User: I'd like to understand what makes an antibody better against ThiS, the thiamine biosynthesis protein from Actinomycetota, a small sulfur-carrier protein. Here are the sequences, each chain numbered sequentially.
Target, ThiS: MTNVVQSVGKSLSVPTVTVKLPAAFHVLTGGRRQLPGEGENIRDVLVDVDRECPGVLDRLMDQEGSVKRYVNVYRNDNDIRGLDGLETKVENQDVIWIVPAVAGGSGTARIEESR
Starting antibody, heavy-chain and light-chain variable domains: VH: QVQLQQSGAELVKPGASVKLSCKASGYTFTYDYFHWVKQRPGQGLEWIGEINTKNGKTNYNQIFEGKATLTVDKSSTTAYLQLSSLTSEDSAVYYCARGEGGDYFLIYWGQGTSVTVSS VL: DIVMTQSPSSLTVTAGEKVTMTCKSSQSLLDEDFDLNFLTWYQQIPGQPPKLLIYWASNRFSGVPDRFTGSGSGTDFTLTISSVQAEDLAVYYCQNPFNGKLTFGVGTKLELK

Structure prediction before any mutation:
Amino acid sequence: MTNVVQSVGKSLSVPTVTVKLPAAFHVLTGGRRQLPGEGENIRDVLVDVDRECPGVLDRLMDQEGSVKRYVNVYRNDNDIRGLDGLETKVENQDVIWIVPAVAGGSGTARIEESR
Amino acid sequence: QVQLQQSGAELVKPGASVKLSCKASGYTFTYDYFHWVKQRPGQGLEWIGEINTKNGKTNYNQIFEGKATLTVDKSSTTAYLQLSSLTSEDSAVYYCARGEGGDYFLIYWGQGTSVTVSS
Amino acid sequence: DIVMTQSPSSLTVTAGEKVTMTCKSSQSLLDEDFDLNFLTWYQQIPGQPPKLLIYWASNRFSGVPDRFTGSGSGTDFTLTISSVQAEDLAVYYCQNPFNGKLTFGVGTKLELK
């Protein structure tokens, strides 16, 4: 008995999100401030972005495969450190913000100030 | 909103140990570090080390290894600094401090705890 | 180890004067991945804990008066107070987080006369 379901074409529900990147990443993105990313969680989204723009992941991650301590990642208005970190699930049309840490910020307001 | 409340002043004898506390309140951030900073009278700031509030992992300034032990009680959001084998060189004000996220700059500071080692 | 050299060790000035103090590091504090300098300035008023003034070399922390300006990059950093006030009497420390530890400069003491 096999219960393996490998359906081609039936897995088209992978979320697509917008990833907003710091200005310092312009050399890697050809000047783009945001990119689409596909994945079920933040990690998969960032891997997908790196496939399109190699080097993005290397700038974001430390040698242990975690996001660098001074980098904040937000899913919409929420810091993923308060969620499931890189395993935080995403939904279609979510916005993922990548910003360096700033003092005393709420999500959206501090993201705006960091630009 | 965020407050760091430190324990009261300590007068102790050489060779003893002391345990200082720092309780965070009004805190909405998780996964931050508690830092400890020493300041001798009329002297500058000396970083002792940090402890991760989630997993208890510590990182010490080498000159305090063997002198300082950092612990945290996650349920009460309280950090502790234990100083062992006290000498007059340990007489100082000890601050706890926190930043945000991965914390390389310190936003919230406790009021300091004075430790006096007297013979 | 990164050596942080602050100068001068002390300043005595008249209220309203412009003051400049420097912090030099033995190694670059520039993170090229994010184009950010890992240099922080703190103010310590006598009898008080330190407080954050400037982060990322030039960003004023919330509530810090506009007269405080941080500048510089790489190894050379400057804190400028455009018009010194009586409440600015303090010791000013720079700090970096490199090599797994927070390292403070020895401080610059500001006095008014």
How does the starting design sit on the target?

Advisor: First, a caution: all the structures and outcomes here are computed, and none of these antibodies has been made or tested, so every binding effect is a prediction. In the model, both chains meet a surface rich in positive charge beside a hydrophobic strip. Heavy-chain Glu50 forms a salt bridge with target Arg69, and light-chain Asp33 forms one with target Lys68. Heavy-chain Phe105 covers target Ala101, Val102 and Ala103, with light-chain Tyr55 and Phe61 also against Ala103. Light-chain Phe34, Phe38 and Trp56 gather around target Tyr70.

User: Take heavy-chain Y31Q. Does this variant lose predicted affinity for the target?

Advisor: Heavy-chain Tyr31, in CDR-H1, packs against target Arg81. Yes, much affinity is lost in the prediction, and the starting design remains the running best. The model doesn't settle on a placement for Gln31, so its new contacts can't be read. One plausible factor is the loss of the aromatic ring that lay against the arginine.

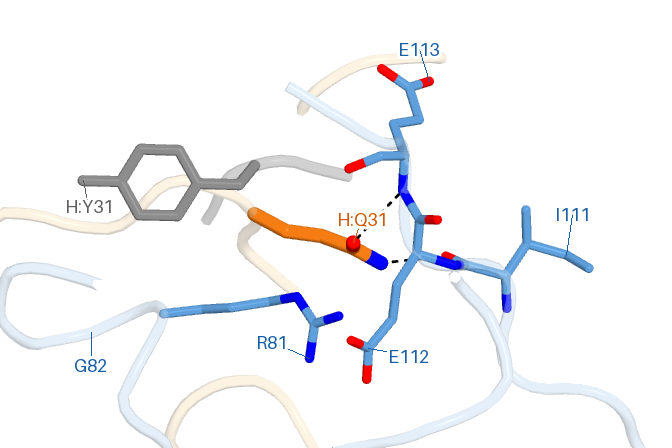
Close-up of heavy-chain Y31Q, with the old side chain gray, the new one orange and target residues, including Arg81 and Gly82, blue. Throughout, dashed lines are the polar contacts of just the one model drawn; the text counts only contacts that most of the models share.

User: Say whether heavy-chain F105Y raises predicted binding.

Advisor: Heavy-chain Phe105, in CDR-H3, packs on target Ala101, Val102 and Ala103. It doesn't; it lowers predicted binding by a large margin, and the running best is unchanged. Tyr105 has no reliable modelled position. Tyrosine keeps the ring but adds a polar hydroxyl, which may suit these hydrophobic neighbors poorly.

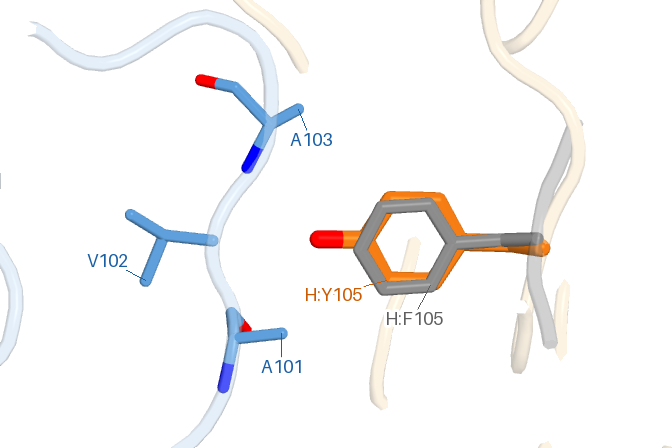
Close-up of heavy-chain F105Y, the variant laid onto the earlier design's pose, with target Ala101, Val102 and Ala103.

User: Evaluate the effect of heavy-chain E50Y on the predicted affinity of the binder for the target.

Advisor: Heavy-chain Glu50, in CDR-H2, makes a salt bridge with target Arg69. Predicted affinity decreases sharply, so this candidate is set aside. Where Tyr50 would lie is uncertain, but tyrosine has no negative charge to pair with the arginine, and that is a likely part of the cost.

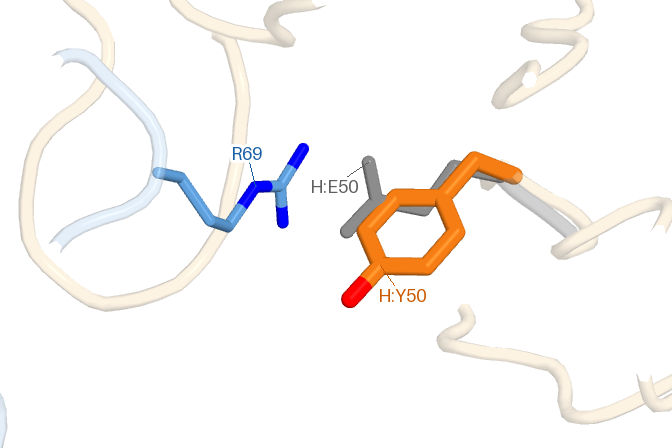
Close-up of heavy-chain E50Y, the variant laid onto the earlier design's pose, with target Arg69.

User: I wonder if you could help me understand the effect of heavy-chain E50N + F105I on how well the binder is predicted to recognise the target.

Advisor: These mutations replace both residues just discussed: Glu50, paired with target Arg69, and Phe105, packed on target Ala101, Val102 and Ala103. Predicted recognition suffers badly, and the running best stays put. Neither new side chain is placed with confidence. Losing the charge at 50 and the ring at 105 could each matter, but this candidate can't divide the blame.

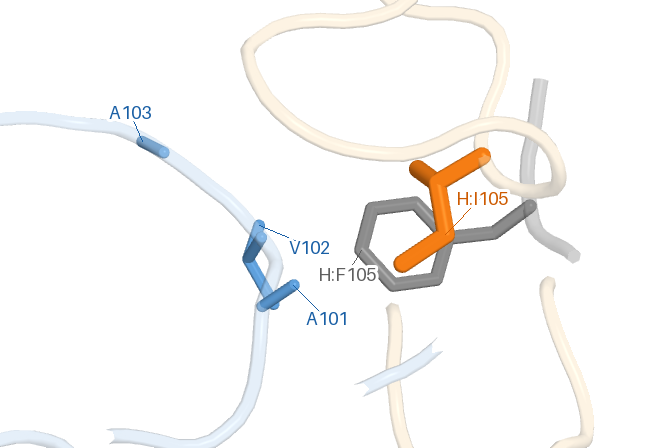
Close-up of heavy-chain F105I, from the candidate that also carries E50N, with target Ala101, Val102 and Ala103.

User: Does the heavy-chain D103M variant lose predicted affinity for the target?

Advisor: Heavy-chain Asp103, in CDR-H3, only grazes target Arg69. Yes, affinity is lost in the prediction, though less drastically than with the earlier candidates, and the running best holds. Met103 has no dependable placement. Swapping an acid for a neutral, hydrophobic side chain near an arginine may be unfavorable.

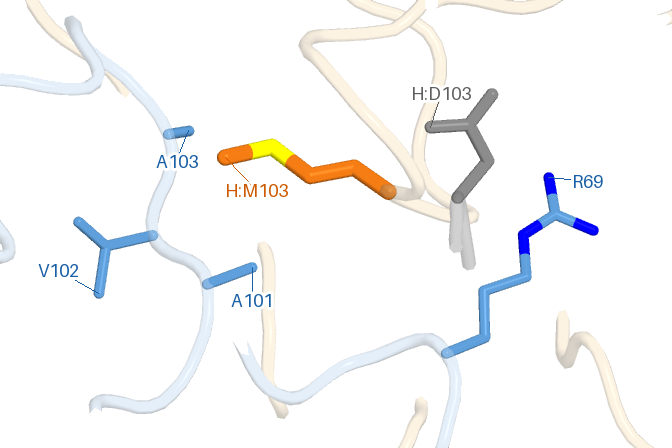
Close-up of heavy-chain D103M, with target Arg69, Ala101, Val102 and Ala103.

User: Say whether light-chain D35E + N59D raises predicted binding.

Advisor: Light-chain Asp35, in CDR-L1, makes only slight contact with target Ala24, while light-chain Asn59, in CDR-L2, has no steady target contact. It does, plainly, and both mutations are carried forward in a new running best. Glu35 now packs on Ala24, perhaps because its side chain is longer. Asp59 still has no steady contact. The two came together, so the gain can't be assigned to either.

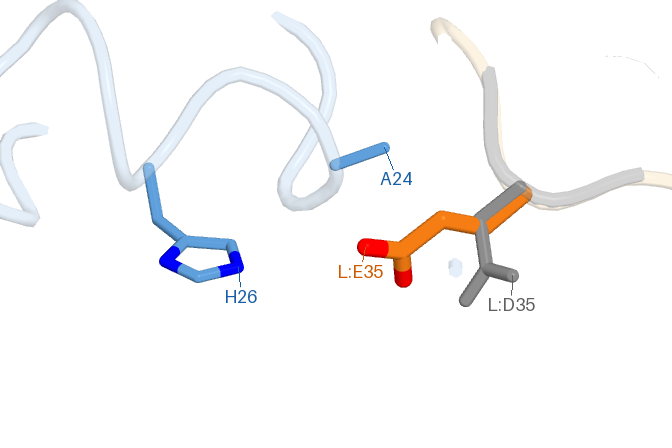
Close-up of light-chain D35E, with target Ala24 and His26.

User: Evaluate the effect of heavy-chain Y33V on the predicted affinity of the binder for the target.

Advisor: Heavy-chain Tyr33, in CDR-H1, packs on target Arg69. Predicted affinity decreases greatly, and the mutation is dropped. Val33 holds no steady target contact, probably because it is much smaller. Light-chain Asp33 also loses its salt bridge with target Lys68. Heavy-chain Asp103 gains one with target Arg81, but that evidently doesn't compensate in the prediction.

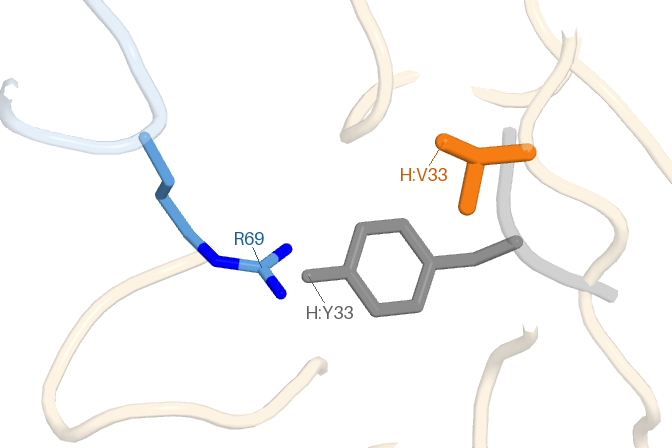
Close-up of heavy-chain Y33V, with target Arg69.

User: I wonder if you could help me understand the effect of light-chain G100Y on how well the binder is predicted to recognise the target.

Advisor: Light-chain Gly100, in CDR-L3, has no steady target contact. Predicted recognition improves plainly, and G100Y joins the running best. Yet Tyr100 shows no steady target contact either, so the contacts don't explain the gain.

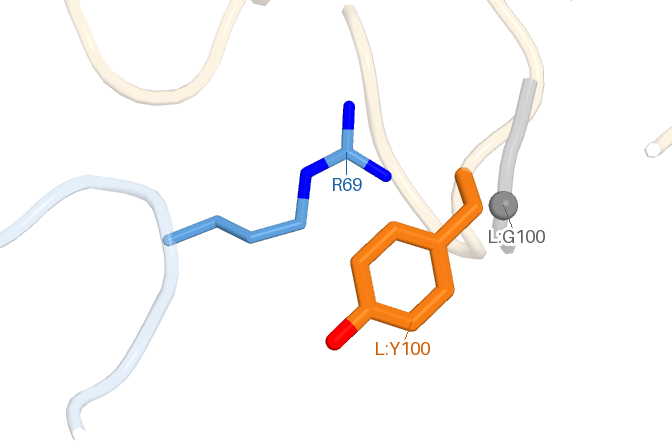
Close-up of light-chain G100Y, with target Arg69.

User: Does the heavy-chain Y104L variant lose predicted affinity for the target?

Advisor: Heavy-chain Tyr104, in CDR-H3, packs on target Arg69 and Tyr70. No, it gains affinity in the prediction, a plain improvement, and Y104L is carried forward. Leu104 keeps its packing on Tyr70 but gives up Arg69. Meanwhile, the side chain of light-chain Tyr100 now hydrogen-bonds to the backbone of Arg69, and light-chain Asp31 packs on Tyr70. The smaller leucine may leave room for these contacts.

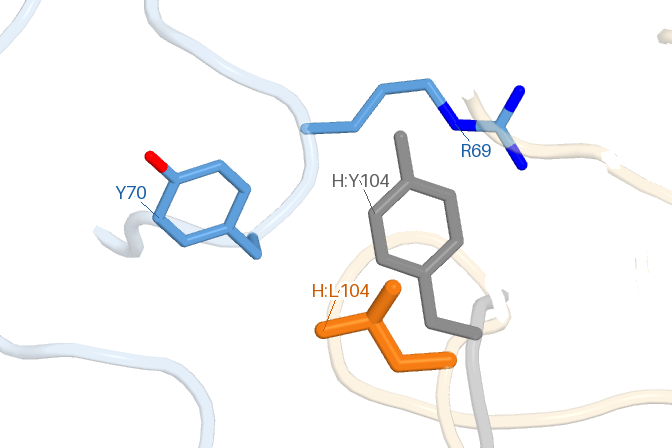
Close-up of heavy-chain Y104L, with target Arg69 and Tyr70.

User: Say whether heavy-chain Y31N raises predicted binding.

Advisor: In the running best, unlike the starting design, heavy-chain Tyr31 has no steady target contact. It doesn't; predicted binding is flat, and tyrosine stays. Asn31 makes no steady contact either, which fits the result: little is there to lose.

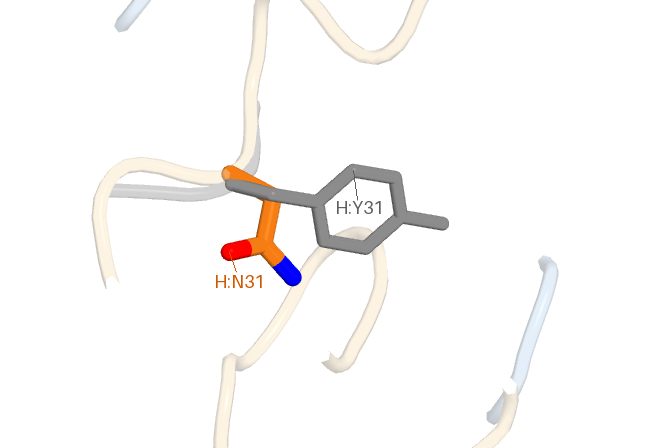
Close-up of heavy-chain Y31N, where no target residue is close enough to be drawn.

User: Evaluate the effect of heavy-chain E100T on the predicted affinity of the binder for the target.

Advisor: The side chain of heavy-chain Glu100, in CDR-H3, hydrogen-bonds to the backbone of target Gly104. There is no discernible effect on predicted affinity, and the running best keeps glutamate. Thr100 makes the same kind of bond to Gly104, so a polar side chain, rather than a charge, may be what this spot needs.

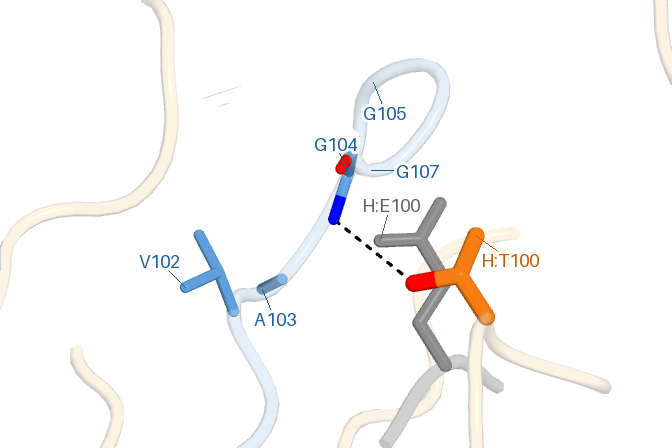
Close-up of heavy-chain E100T, with target Val102, Ala103, Gly104, Gly105 and Gly107.

User: I wonder if you could help me understand the effect of heavy-chain E50N, on its own, on how well the binder is predicted to recognise the target.

Advisor: Heavy-chain Glu50 still holds its salt bridge with target Arg69. Predicted recognition suffers plainly, and the mutation is rejected. Asn50 has no steady target contact, and two hydrogen bonds to the Arg69 backbone, from heavy-chain Gly102 and light-chain Tyr100, disappear as well. Asparagine is polar but uncharged, so it can't replace the salt bridge.

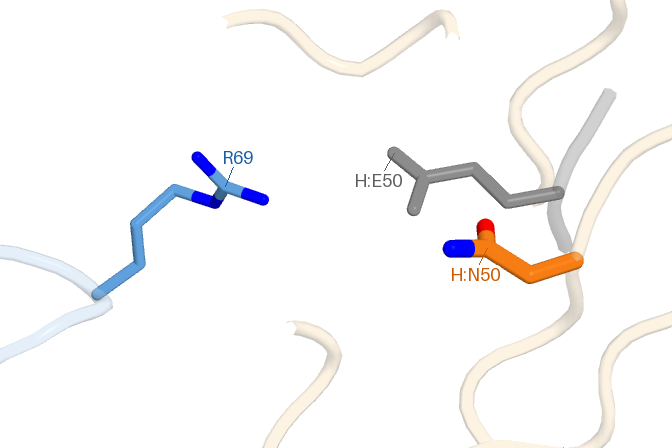
Close-up of heavy-chain E50N, with target Arg69.

User: Does the heavy-chain Y33E variant lose predicted affinity for the target?

Advisor: Heavy-chain Tyr33 packs on target Arg69. No, affinity is preserved in the prediction, with no gain to displace the running best. Glu33 forms a salt bridge with Arg69, which may make up for the lost aromatic packing, something valine could not do.

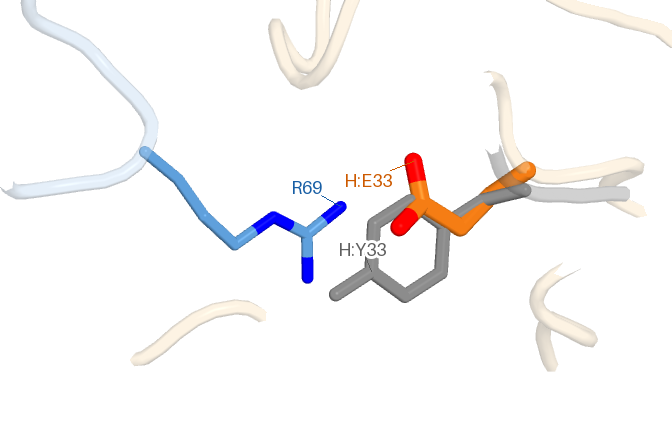
Close-up of heavy-chain Y33E, with target Arg69.

User: Say whether light-chain L102F raises predicted binding.

Advisor: Light-chain Leu102, in CDR-L3, has no steady target contact. It doesn't; predicted binding is flat, and leucine stays. Phe102 just brushes target Arg69, while light-chain Tyr100 loses its hydrogen bond to that residue's backbone. The contacts alone don't show why the balance comes out even.

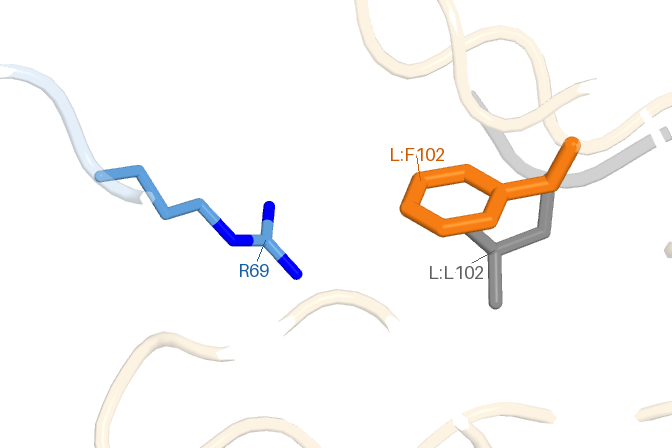
Close-up of light-chain L102F, with target Arg69.

User: Evaluate the effect of heavy-chain D103S on the predicted affinity of the binder for the target.

Advisor: Heavy-chain Asp103 touches target Arg69 only lightly. There is no discernible effect on predicted affinity, and aspartate is retained. Ser103 makes similarly light contact with Arg69 and Ala101. Serine is small and polar, which may be why it is tolerated better than methionine was.

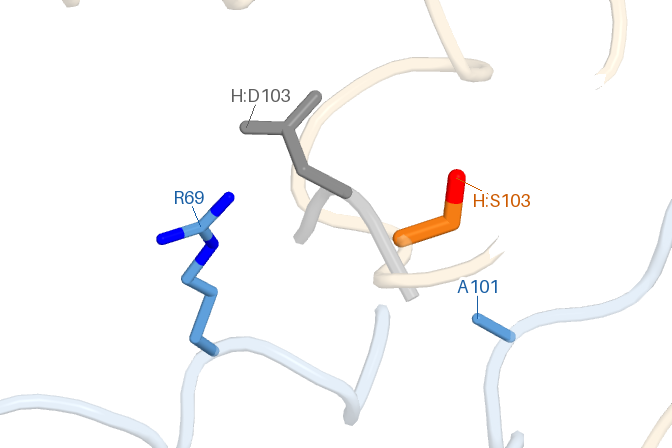
Close-up of heavy-chain D103S, with target Arg69 and Ala101.

User: I wonder if you could help me understand the effect of light-chain F34I on how well the binder is predicted to recognise the target.

Advisor: Light-chain Phe34, in CDR-L1, packs on target Pro22, Phe25, Arg59, Tyr70 and Val71. Predicted recognition looks essentially the same, so phenylalanine stays. Ile34 keeps only the Tyr70 contact, but contacts elsewhere are both gained and lost: light-chain Tyr100 now packs on Tyr70, while light-chain Asp33 loses a salt bridge with target Arg59. Those shifts may offset one another.

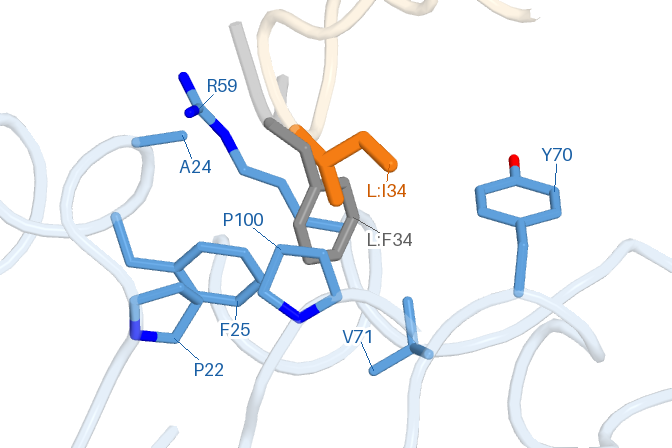
Close-up of light-chain F34I, with target Pro22, Ala24, Phe25, Arg59, Tyr70, Val71 and Pro100.

User: Which design is the overall best, and what does this target want from a binder?

Advisor: The best carries light-chain D35E + N59D + G100Y and heavy-chain Y104L, and is predicted to bind far better than the starting design.
Final antibody, heavy-chain and light-chain variable domains: VH: QVQLQQSGAELVKPGASVKLSCKASGYTFTYDYFHWVKQRPGQGLEWIGEINTKNGKTNYNQIFEGKATLTVDKSSTTAYLQLSSLTSEDSAVYYCARGEGGDLFLIYWGQGTSVTVSS VL: DIVMTQSPSSLTVTAGEKVTMTCKSSQSLLDEDFELNFLTWYQQIPGQPPKLLIYWASDRFSGVPDRFTGSGSGTDFTLTISSVQAEDLAVYYCQNPFNYKLTFGVGTKLELK

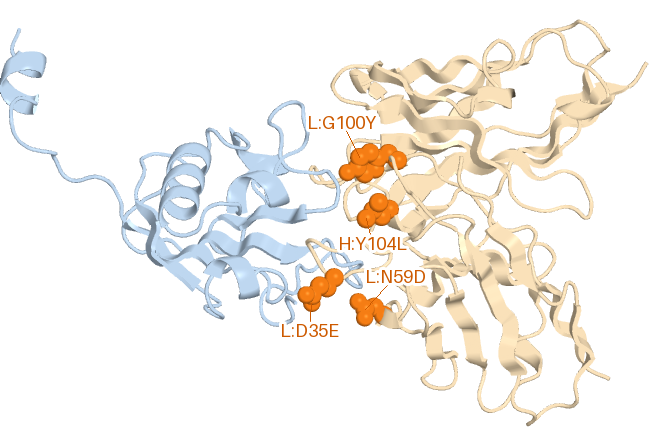
The whole final complex, with the target pale blue, the binder pale orange and the side chains that differ from the start as orange spheres.

Advisor: The predictions favor negative charge facing the target's basic patch. Heavy-chain position 50 wants glutamate for Arg69; every replacement tried there scored worse in the model, though one came with a second mutation. Light-chain Asp33 pairs with Arg59 and Lys68, and in the final model light-chain Asp59 reaches Arg115.

Heavy-chain position 33 needs something that engages Arg69: tyrosine or glutamate serves, valine doesn't. Heavy-chain position 105 favors phenylalanine against Ala101 and Ala103. Tyrosine is predicted to be much worse, while isoleucine was tried only alongside E50N, so its own effect is open. Around Tyr70, leucine is preferred to tyrosine at heavy-chain position 104, and light-chain position 34 accepts phenylalanine or isoleucine.

Heavy-chain position 100 wants a polar side chain for Gly104, and glutamate or threonine will do. At heavy-chain position 103, aspartate or serine is favored over methionine. Light-chain Tyr100 helps, though its contacts appeared only after its gain. Heavy-chain position 31 is unsettled: glutamine looked very harmful in the starting design, asparagine neutral in a later one. Above all, avoid giving up the charge at heavy-chain position 50 or shrinking position 33 to a side chain that cannot hold Arg69.